# Nanobody variants against translation initiation factor IF-3

The target is IF-3 from a Verrucomicrobiota bacterium, possibly a single domain of it: MKARVNLQIRAPEVRLVSENGKDLGLFSREQALEMVRRRGEDLVEIGPEAVPPVCQMIDYGKYRYRLQEARKGRSAT

The starting binder is a 115-residue nanobody (VHH): QVQLQESGGGLVQAGGSLRLSCAASGSISSSGNMTWYRQAPGKQREWVATMLGNGEKLYASSVEGRFTLSRDNAKNTVYLQMNSLKPEDTAVYYCNLRTRRGEYWGQGTQVTVSS

The site on the target spans strand residues Glu13, Leu24, Leu26, Phe27 and Ser28, loop residues including Lys22 and Asp23, and a helical face bearing Gln31, Glu34, Met35, Arg38 and Arg39. Initially, binder Glu46, Trp47 and residues 59 to 61 meet the helix. In CDR2, Leu52 rests against target Leu24 and Phe27, and Glu56 forms a salt bridge with target Lys22.

All structures here are computed, and every binding outcome is a prediction rather than a measurement. Numbering is sequential along each chain and follows no antibody scheme. Each variant is built on and compared with the reference, the best design up to that point.

## 1. L52I and R98S

L52I with R98S — predicted call: worse. In the reference, binder Leu52 lies against target Leu24 and Phe27, while Arg98 in CDR3 grazes target Glu13, Ser28 and Gln31. Isoleucine moves a branch next to the backbone, and serine gives up both reach and charge. The variant cannot be placed reliably on the target, and neither mutation can be singled out.

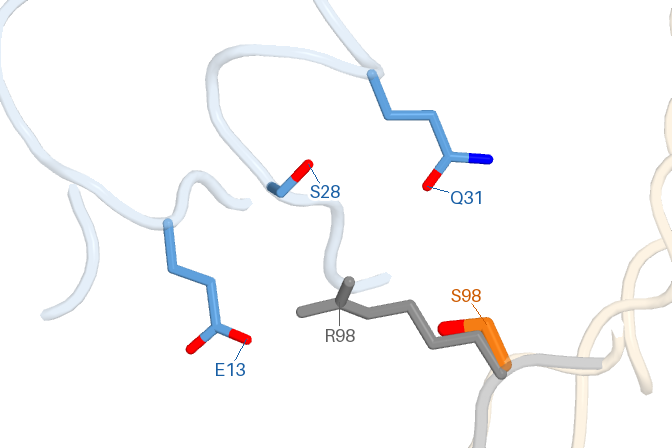
R98S overlaid on the earlier pose, with the old side chain in gray, the new one in orange, and target Glu13, Ser28 and Gln31 in blue. These views use one predicted model apiece and draw its polar contacts as dashes; the discussion ignores those that don't recur across predictions.

## 2. L52H and Y59D

If L52H and Y59D were made, binding would probably be compromised. Histidine brings a polar ring to the hydrophobic patch of target Leu24 and Phe27. Binder Tyr59, also in CDR2, hydrogen-bonds to target Arg39 through its backbone, which aspartate could in principle do too. Without a dependable model of the complex, the fate of that bond is unknown.

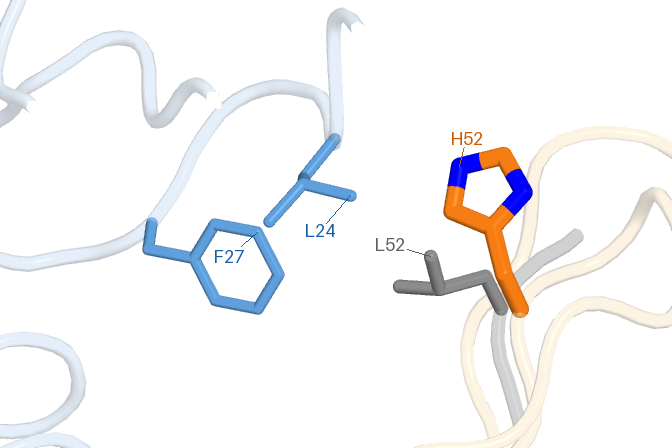
L52H overlaid on the earlier pose, beside target Leu24 and Phe27.

## 3. L58V and Y59L

Within CDR2, L58V and Y59L together decrease the predicted affinity. Binder Leu58 only brushes target Leu24 and Met35, and a shorter valine may fall out of reach. Leucine at 59 removes the ring from the residue whose backbone meets target Arg39. The variant's position is uncertain, leaving the cause open.

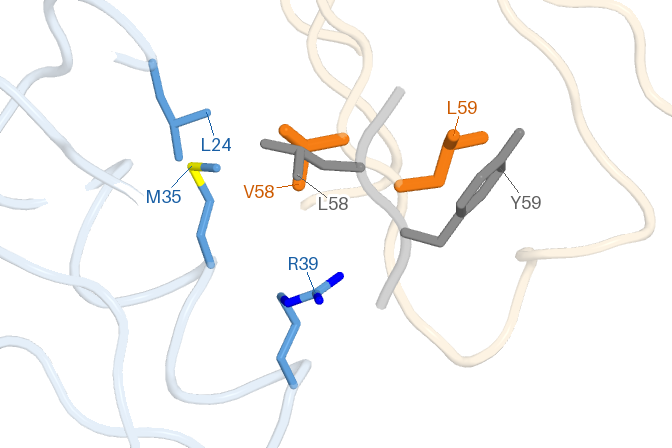
L58V and Y59L with target Leu24, Met35 and Arg39.

## 4. S31I and L52E

S31I with L52E — predicted call: worse. Ser31 in CDR1 has no lasting contact with the target, whereas glutamate at binder position 52 would set a charge against target Leu24 and Phe27. The cost of burying that charge is a plausible cause, though no trustworthy complex emerges to show it. The starting design remains the reference.

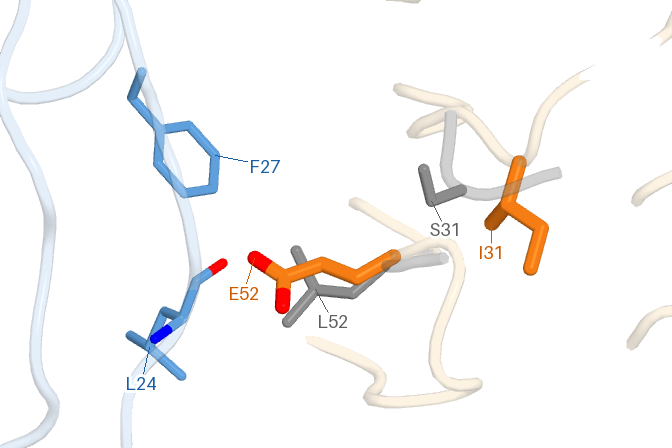
L52E and S31I overlaid on the earlier pose, with target Leu24 and Phe27.

## 5. L52V and G102S

With L52V and G102S, binding would probably be greatly improved. Binder Val52 touches target Leu24 and Phe27 more lightly than leucine does, and position 102 in CDR3 makes no steady contact before or after. The binder shifts, however, bringing its CDR1 residue Asn33 against target Phe27. A smaller residue at 52 may permit this new seating, although Ser102 could contribute indirectly. Both mutations are carried forward.

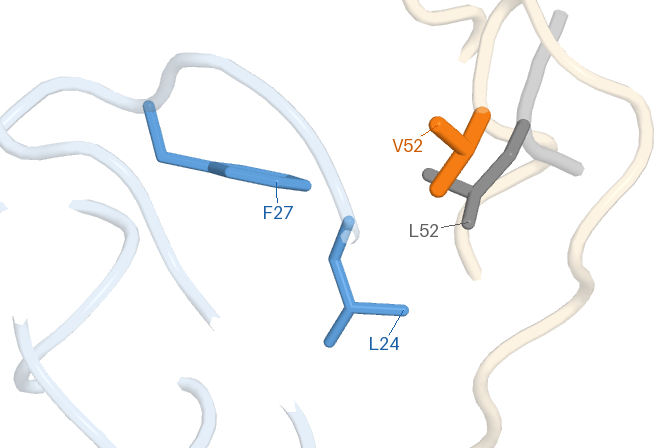
L52V beside target Leu24 and Phe27.

## 6. V52A and Y59M

Within the binder, V52A and Y59M increase the predicted affinity. Although smaller than valine, Ala52 settles more firmly against target Leu24. Binder Met59 keeps the backbone hydrogen bond to target Arg39, and binder Arg98 gains contact with target Ser28. The result fits the idea that a small residue at 52 lets the surfaces approach, but the two mutations share the credit. This variant becomes the reference.

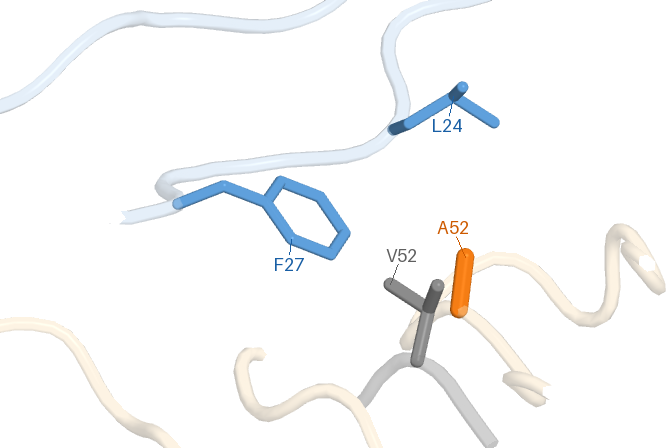
V52A beside target Leu24 and Phe27.

## 7. T50D and R100Q

T50D with R100Q — predicted call: far worse. In the reference, Thr50 in CDR2 sits against target Phe27, while Arg100 in CDR3 only skims target Glu13 and Leu26. The variant finds no convincing placement. Aspartate is the likelier cause, since a carboxylate pressed against a phenyl ring loses water without gaining a partner.

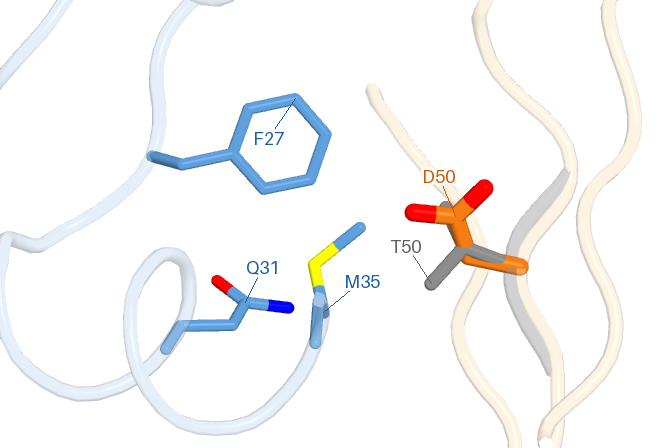
T50D overlaid on the earlier pose, near target Phe27, Gln31 and Met35.

## 8. N54T and L58Y

If N54T and L58Y were made, binding would probably be severely compromised. Both alter CDR2 contacts: Asn54 hydrogen-bonds to the backbone of target Asp23, and Leu58 leans on target Leu24. Threonine may be too short for that bond, and tyrosine too large for leucine's place. The modelled complex is too uncertain to decide between these readings.

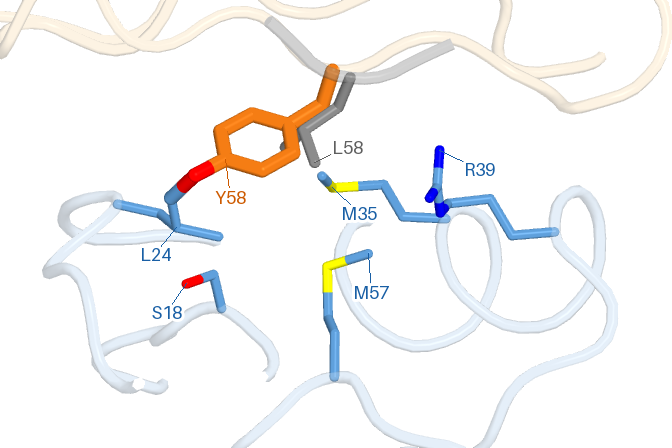
L58Y among target Ser18, Leu24, Met35, Arg39 and Met57.

## 9. E56R and R98N

Together, E56R and R98N sharply decrease the binder's expected affinity. In the reference, binder Glu56 lies along target Leu24, and binder Arg98 forms a salt bridge with target Glu13 while contacting Ser28. Asparagine cannot keep that bridge, and arginine at 56 may be repelled by target Lys22. No reliable arrangement is found for the variant.

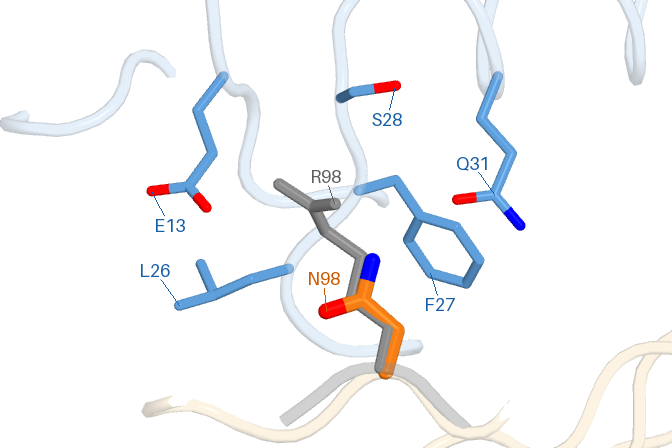
R98N overlaid on the earlier pose, with target Glu13, Leu26, Phe27, Ser28 and Gln31.

## 10. E56Q and R98I

E56Q with R98I — predicted call: far worse. Binder Gln56 still lies against target Leu24 and also contacts Lys22. Binder Ile98, however, loses the salt bridge to target Glu13 and the contact with Ser28, and only grazes Leu26 and Gln31. This suggests that position 98 needs reach and a polar tip, although removing the charge at 56 may also matter.

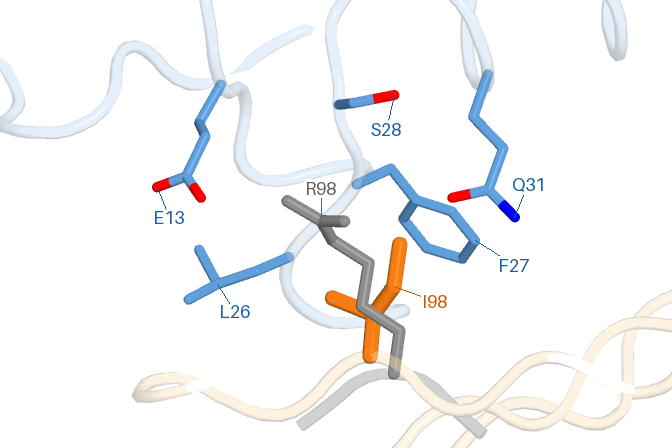
R98I with target Glu13, Leu26, Phe27, Ser28 and Gln31.

## 11. T35I and N54K

With T35I and N54K, binding would probably be much weaker. In CDR1, position 35 trades a faint touch on target Gln31 for packing against Phe27. Binder Lys54 forms a salt bridge with target Asp23, replacing the hydrogen bond to its backbone. Elsewhere, binder Tyr37 loses its hydrogen bond to target Gln31, and binder Leu58 its hold on target Leu24. The new contacts look attractive, but apparently do not repay those they displace.

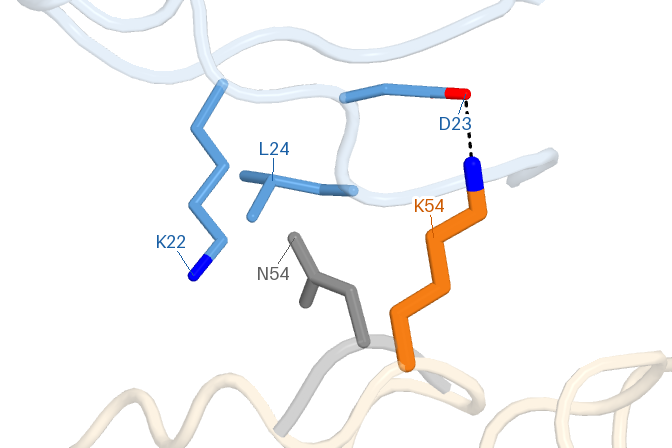
N54K beside target Lys22, Asp23 and Leu24.

## 12. T50V and L58W

Within CDR2, T50V and L58W greatly decrease the computed affinity. Valine is close to threonine in shape and might be expected to suit target Phe27, though it lacks the hydroxyl. Tryptophan is much bulkier than the leucine resting on target Leu24. Crowding at binder position 58 is therefore plausible, but the variant has no well-defined pose to confirm it.

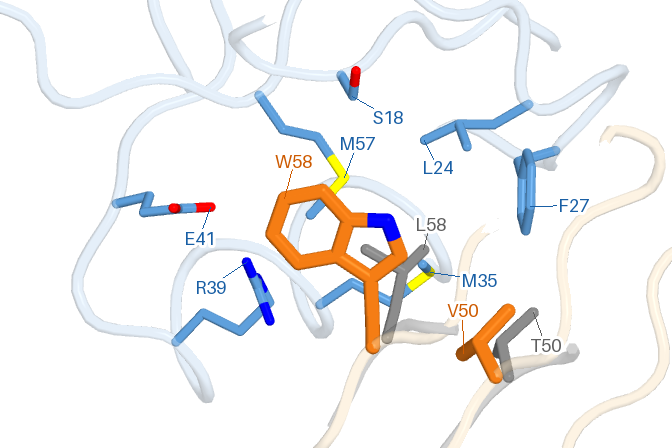
L58W and T50V overlaid on the earlier pose, with target residues including Leu24, Phe27, Met35 and Arg39.

## 13. N33V and T35R

N33V with T35R — predicted call: far worse. Binder Asn33 both hydrogen-bonds to the backbone of target Leu26 and lies against Phe27, and a valine side chain cannot make that bond. Arginine at binder position 35 adds length and charge where threonine just reaches target Gln31. Either could unsettle CDR1, and the variant cannot be positioned with confidence.

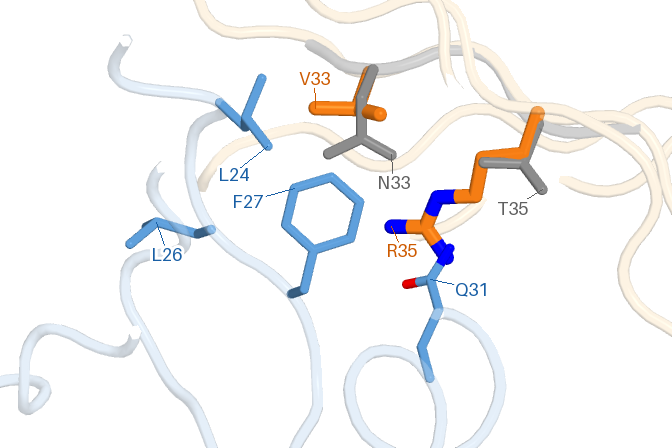
T35R and N33V overlaid on the earlier pose, with target Leu24, Leu26, Phe27 and Gln31.

## 14. R98Y

If R98Y alone were made, binding would probably be improved. Tyrosine replaces the salt bridge to target Glu13 with a hydrogen bond and spreads across target Glu13, Leu26, Phe27, Ser28 and Gln31. A broad ring with a polar tip seems to cover this surface better than a flexible arginine.

Nearby contacts adjust. Binder Asn33 gains a hydrogen bond to target Gln31 as binder Tyr37 loses its own, the backbone of binder Arg101 bonds to target Glu13, and binder Leu58 moves from target Leu24 to Met35. R98Y joins the reference.

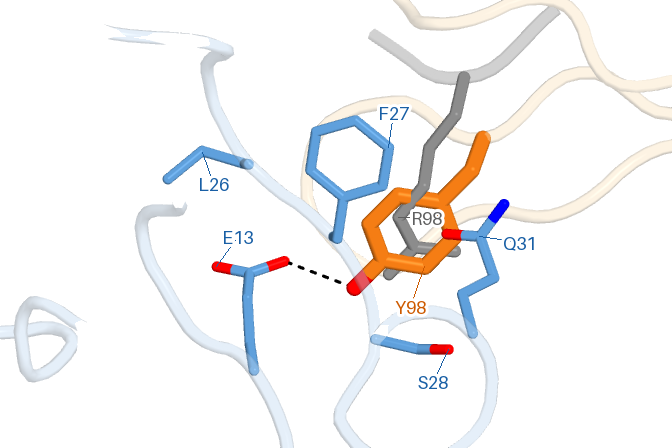
R98Y with target Glu13, Leu26, Phe27, Ser28 and Gln31.

## 15. L58Q

Within the binder, L58Q strongly decreases the predicted affinity. Leu58 makes a hydrophobic contact with target Met35, and glutamine puts a polar amide in its place with little change in size. No dependable complex results. Because the mutation stands alone, it suggests that nonpolar character matters at this position.

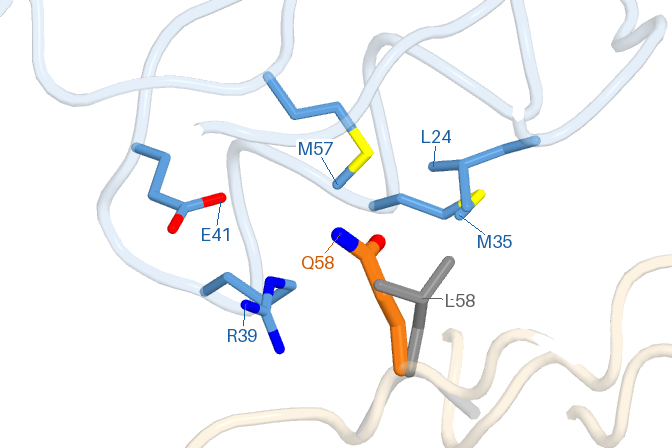
L58Q overlaid on the earlier pose, among target Leu24, Met35, Arg39, Glu41 and Met57.

## 16. T50D

T50D alone — predicted call: far worse. Binder Thr50 still rests on target Phe27 in the reference, and with aspartate the binder again has no clear placement. This mutation is enough to do the damage without R100Q, supporting the inference that a charge is poorly tolerated against this ring.

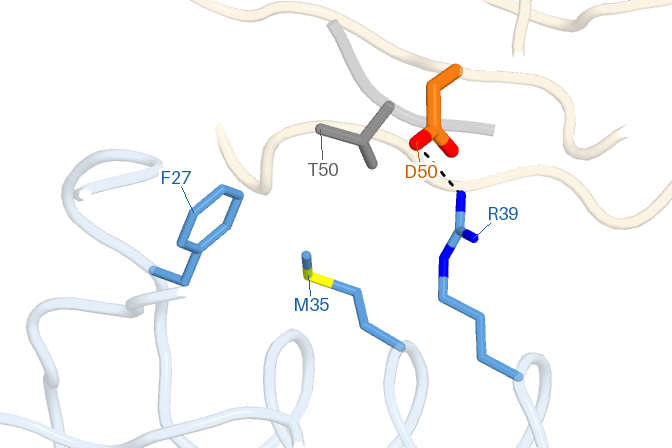
T50D near target Phe27, Met35 and Arg39.

## 17. A52Y

If A52Y were made, binding would probably be badly compromised. Binder Ala52 contacts target Leu24, and tyrosine extends this to Phe27 and Met35. Binder Leu58 meanwhile leaves target Met35 for Arg39 and Met57, and binder Glu64 gains a salt bridge with target Arg39. These added contacts do not explain the loss. The ring may be taking space that Leu58 fills better, consistent with a preference for a small residue at 52.

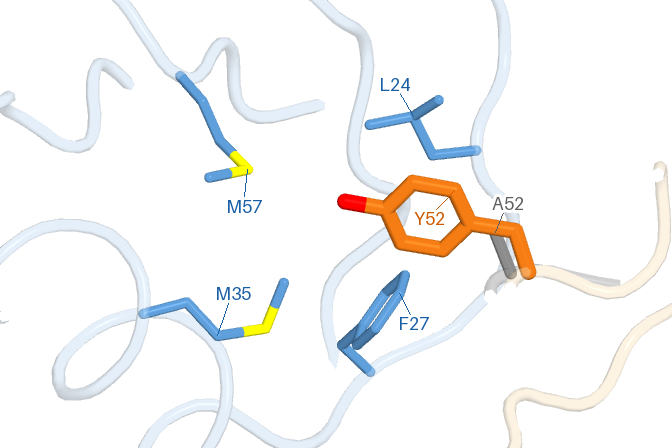
A52Y with target Leu24, Phe27, Met35 and Met57.

## 18. R100D

Within CDR3, R100D does not appreciably alter the predicted affinity. Arg100 makes only glancing contact with target Glu13, and aspartate makes none that persists. Binder Arg101 loses its backbone hydrogen bond to target Glu13, while binder Leu58 regains target Leu24. Tolerance of a charge reversal suggests that position 100 is peripheral. The reference is unchanged.

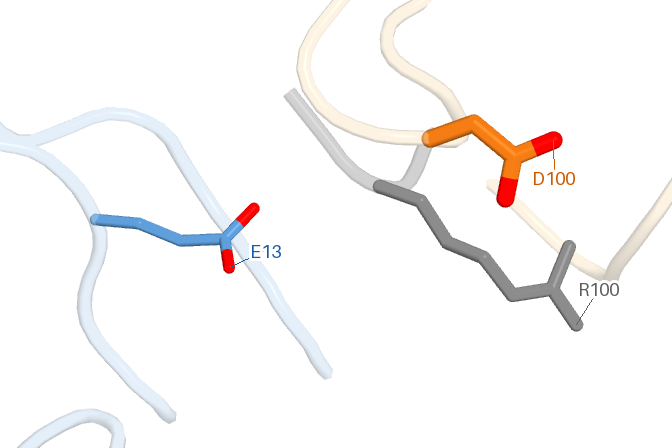
R100D near target Glu13.

## 19. R100N and R101K

R100N with R101K — predicted call: about the same. Binder Asn100 has no steady target contact, and Lys101 stays against target Glu13 without the backbone hydrogen bond. Binder Leu58 again picks up target Leu24. The lost bond appears to be either minor or compensated, and neither mutation is kept.

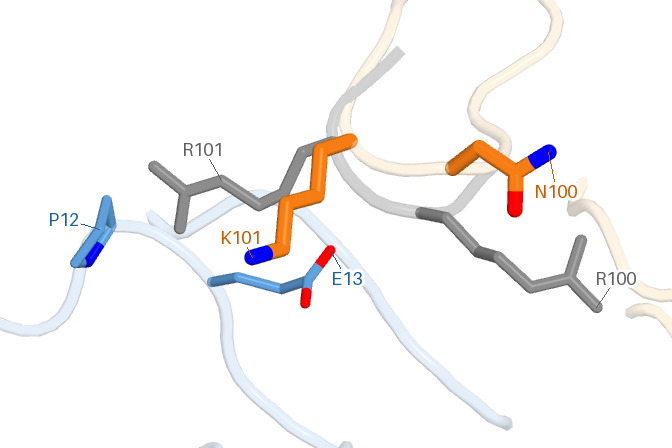
R101K and R100N near target Pro12 and Glu13.

## The final design

The best design is variant 14, which carries L52A, Y59M, R98Y and G102S. It is predicted to bind far better than the start, and its interface is modelled with confidence.

Its sequence is: QVQLQESGGGLVQAGGSLRLSCAASGSISSSGNMTWYRQAPGKQREWVATMAGNGEKLMASSVEGRFTLSRDNAKNTVYLQMNSLKPEDTAVYYCNLYTRRSEYWGQGTQVTVSS

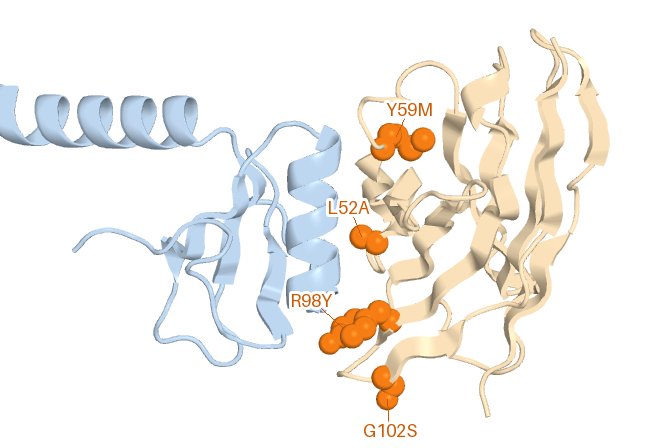
The whole final complex, with the target in pale blue, the binder in pale orange and the side chains that differ from the start as orange spheres.

## What this target wants from a binder

At the hydrophobic patch of target Leu24, Phe27 and Met35, the predictions favor modest, uncharged binder side chains: threonine at 50, alanine at 52 and leucine at 58. Over target Glu13, Leu26, Phe27, Ser28 and Gln31, they favor tyrosine at binder position 98, which offers both a broad face and a hydrogen bond.

The favored design also keeps its polar contacts. Binder Asn33 and Asn54 bond to the target backbone at Leu26 and Asp23, and binder Glu56 pairs with target Lys22, though these positions are only varied alongside other mutations. On the helix, binder Glu46 pairs with target Arg38, binder Trp47 covers target Glu34, Met35, Arg38 and Arg39, and binder Ser61 bonds to the Arg38 backbone. These three are never mutated, so their importance is inferred from contacts alone. Binder Met59 meets target Arg39 through its own backbone, while binder positions 100 and 101 show room for variation.

The predictions disfavor a negative charge at binder position 50, a large ring at 52 and a polar amide at 58. Paired mutations also caution against resizing Leu58 or shortening residue 98. Extra contacts are not favored in themselves when they displace the packing already in place.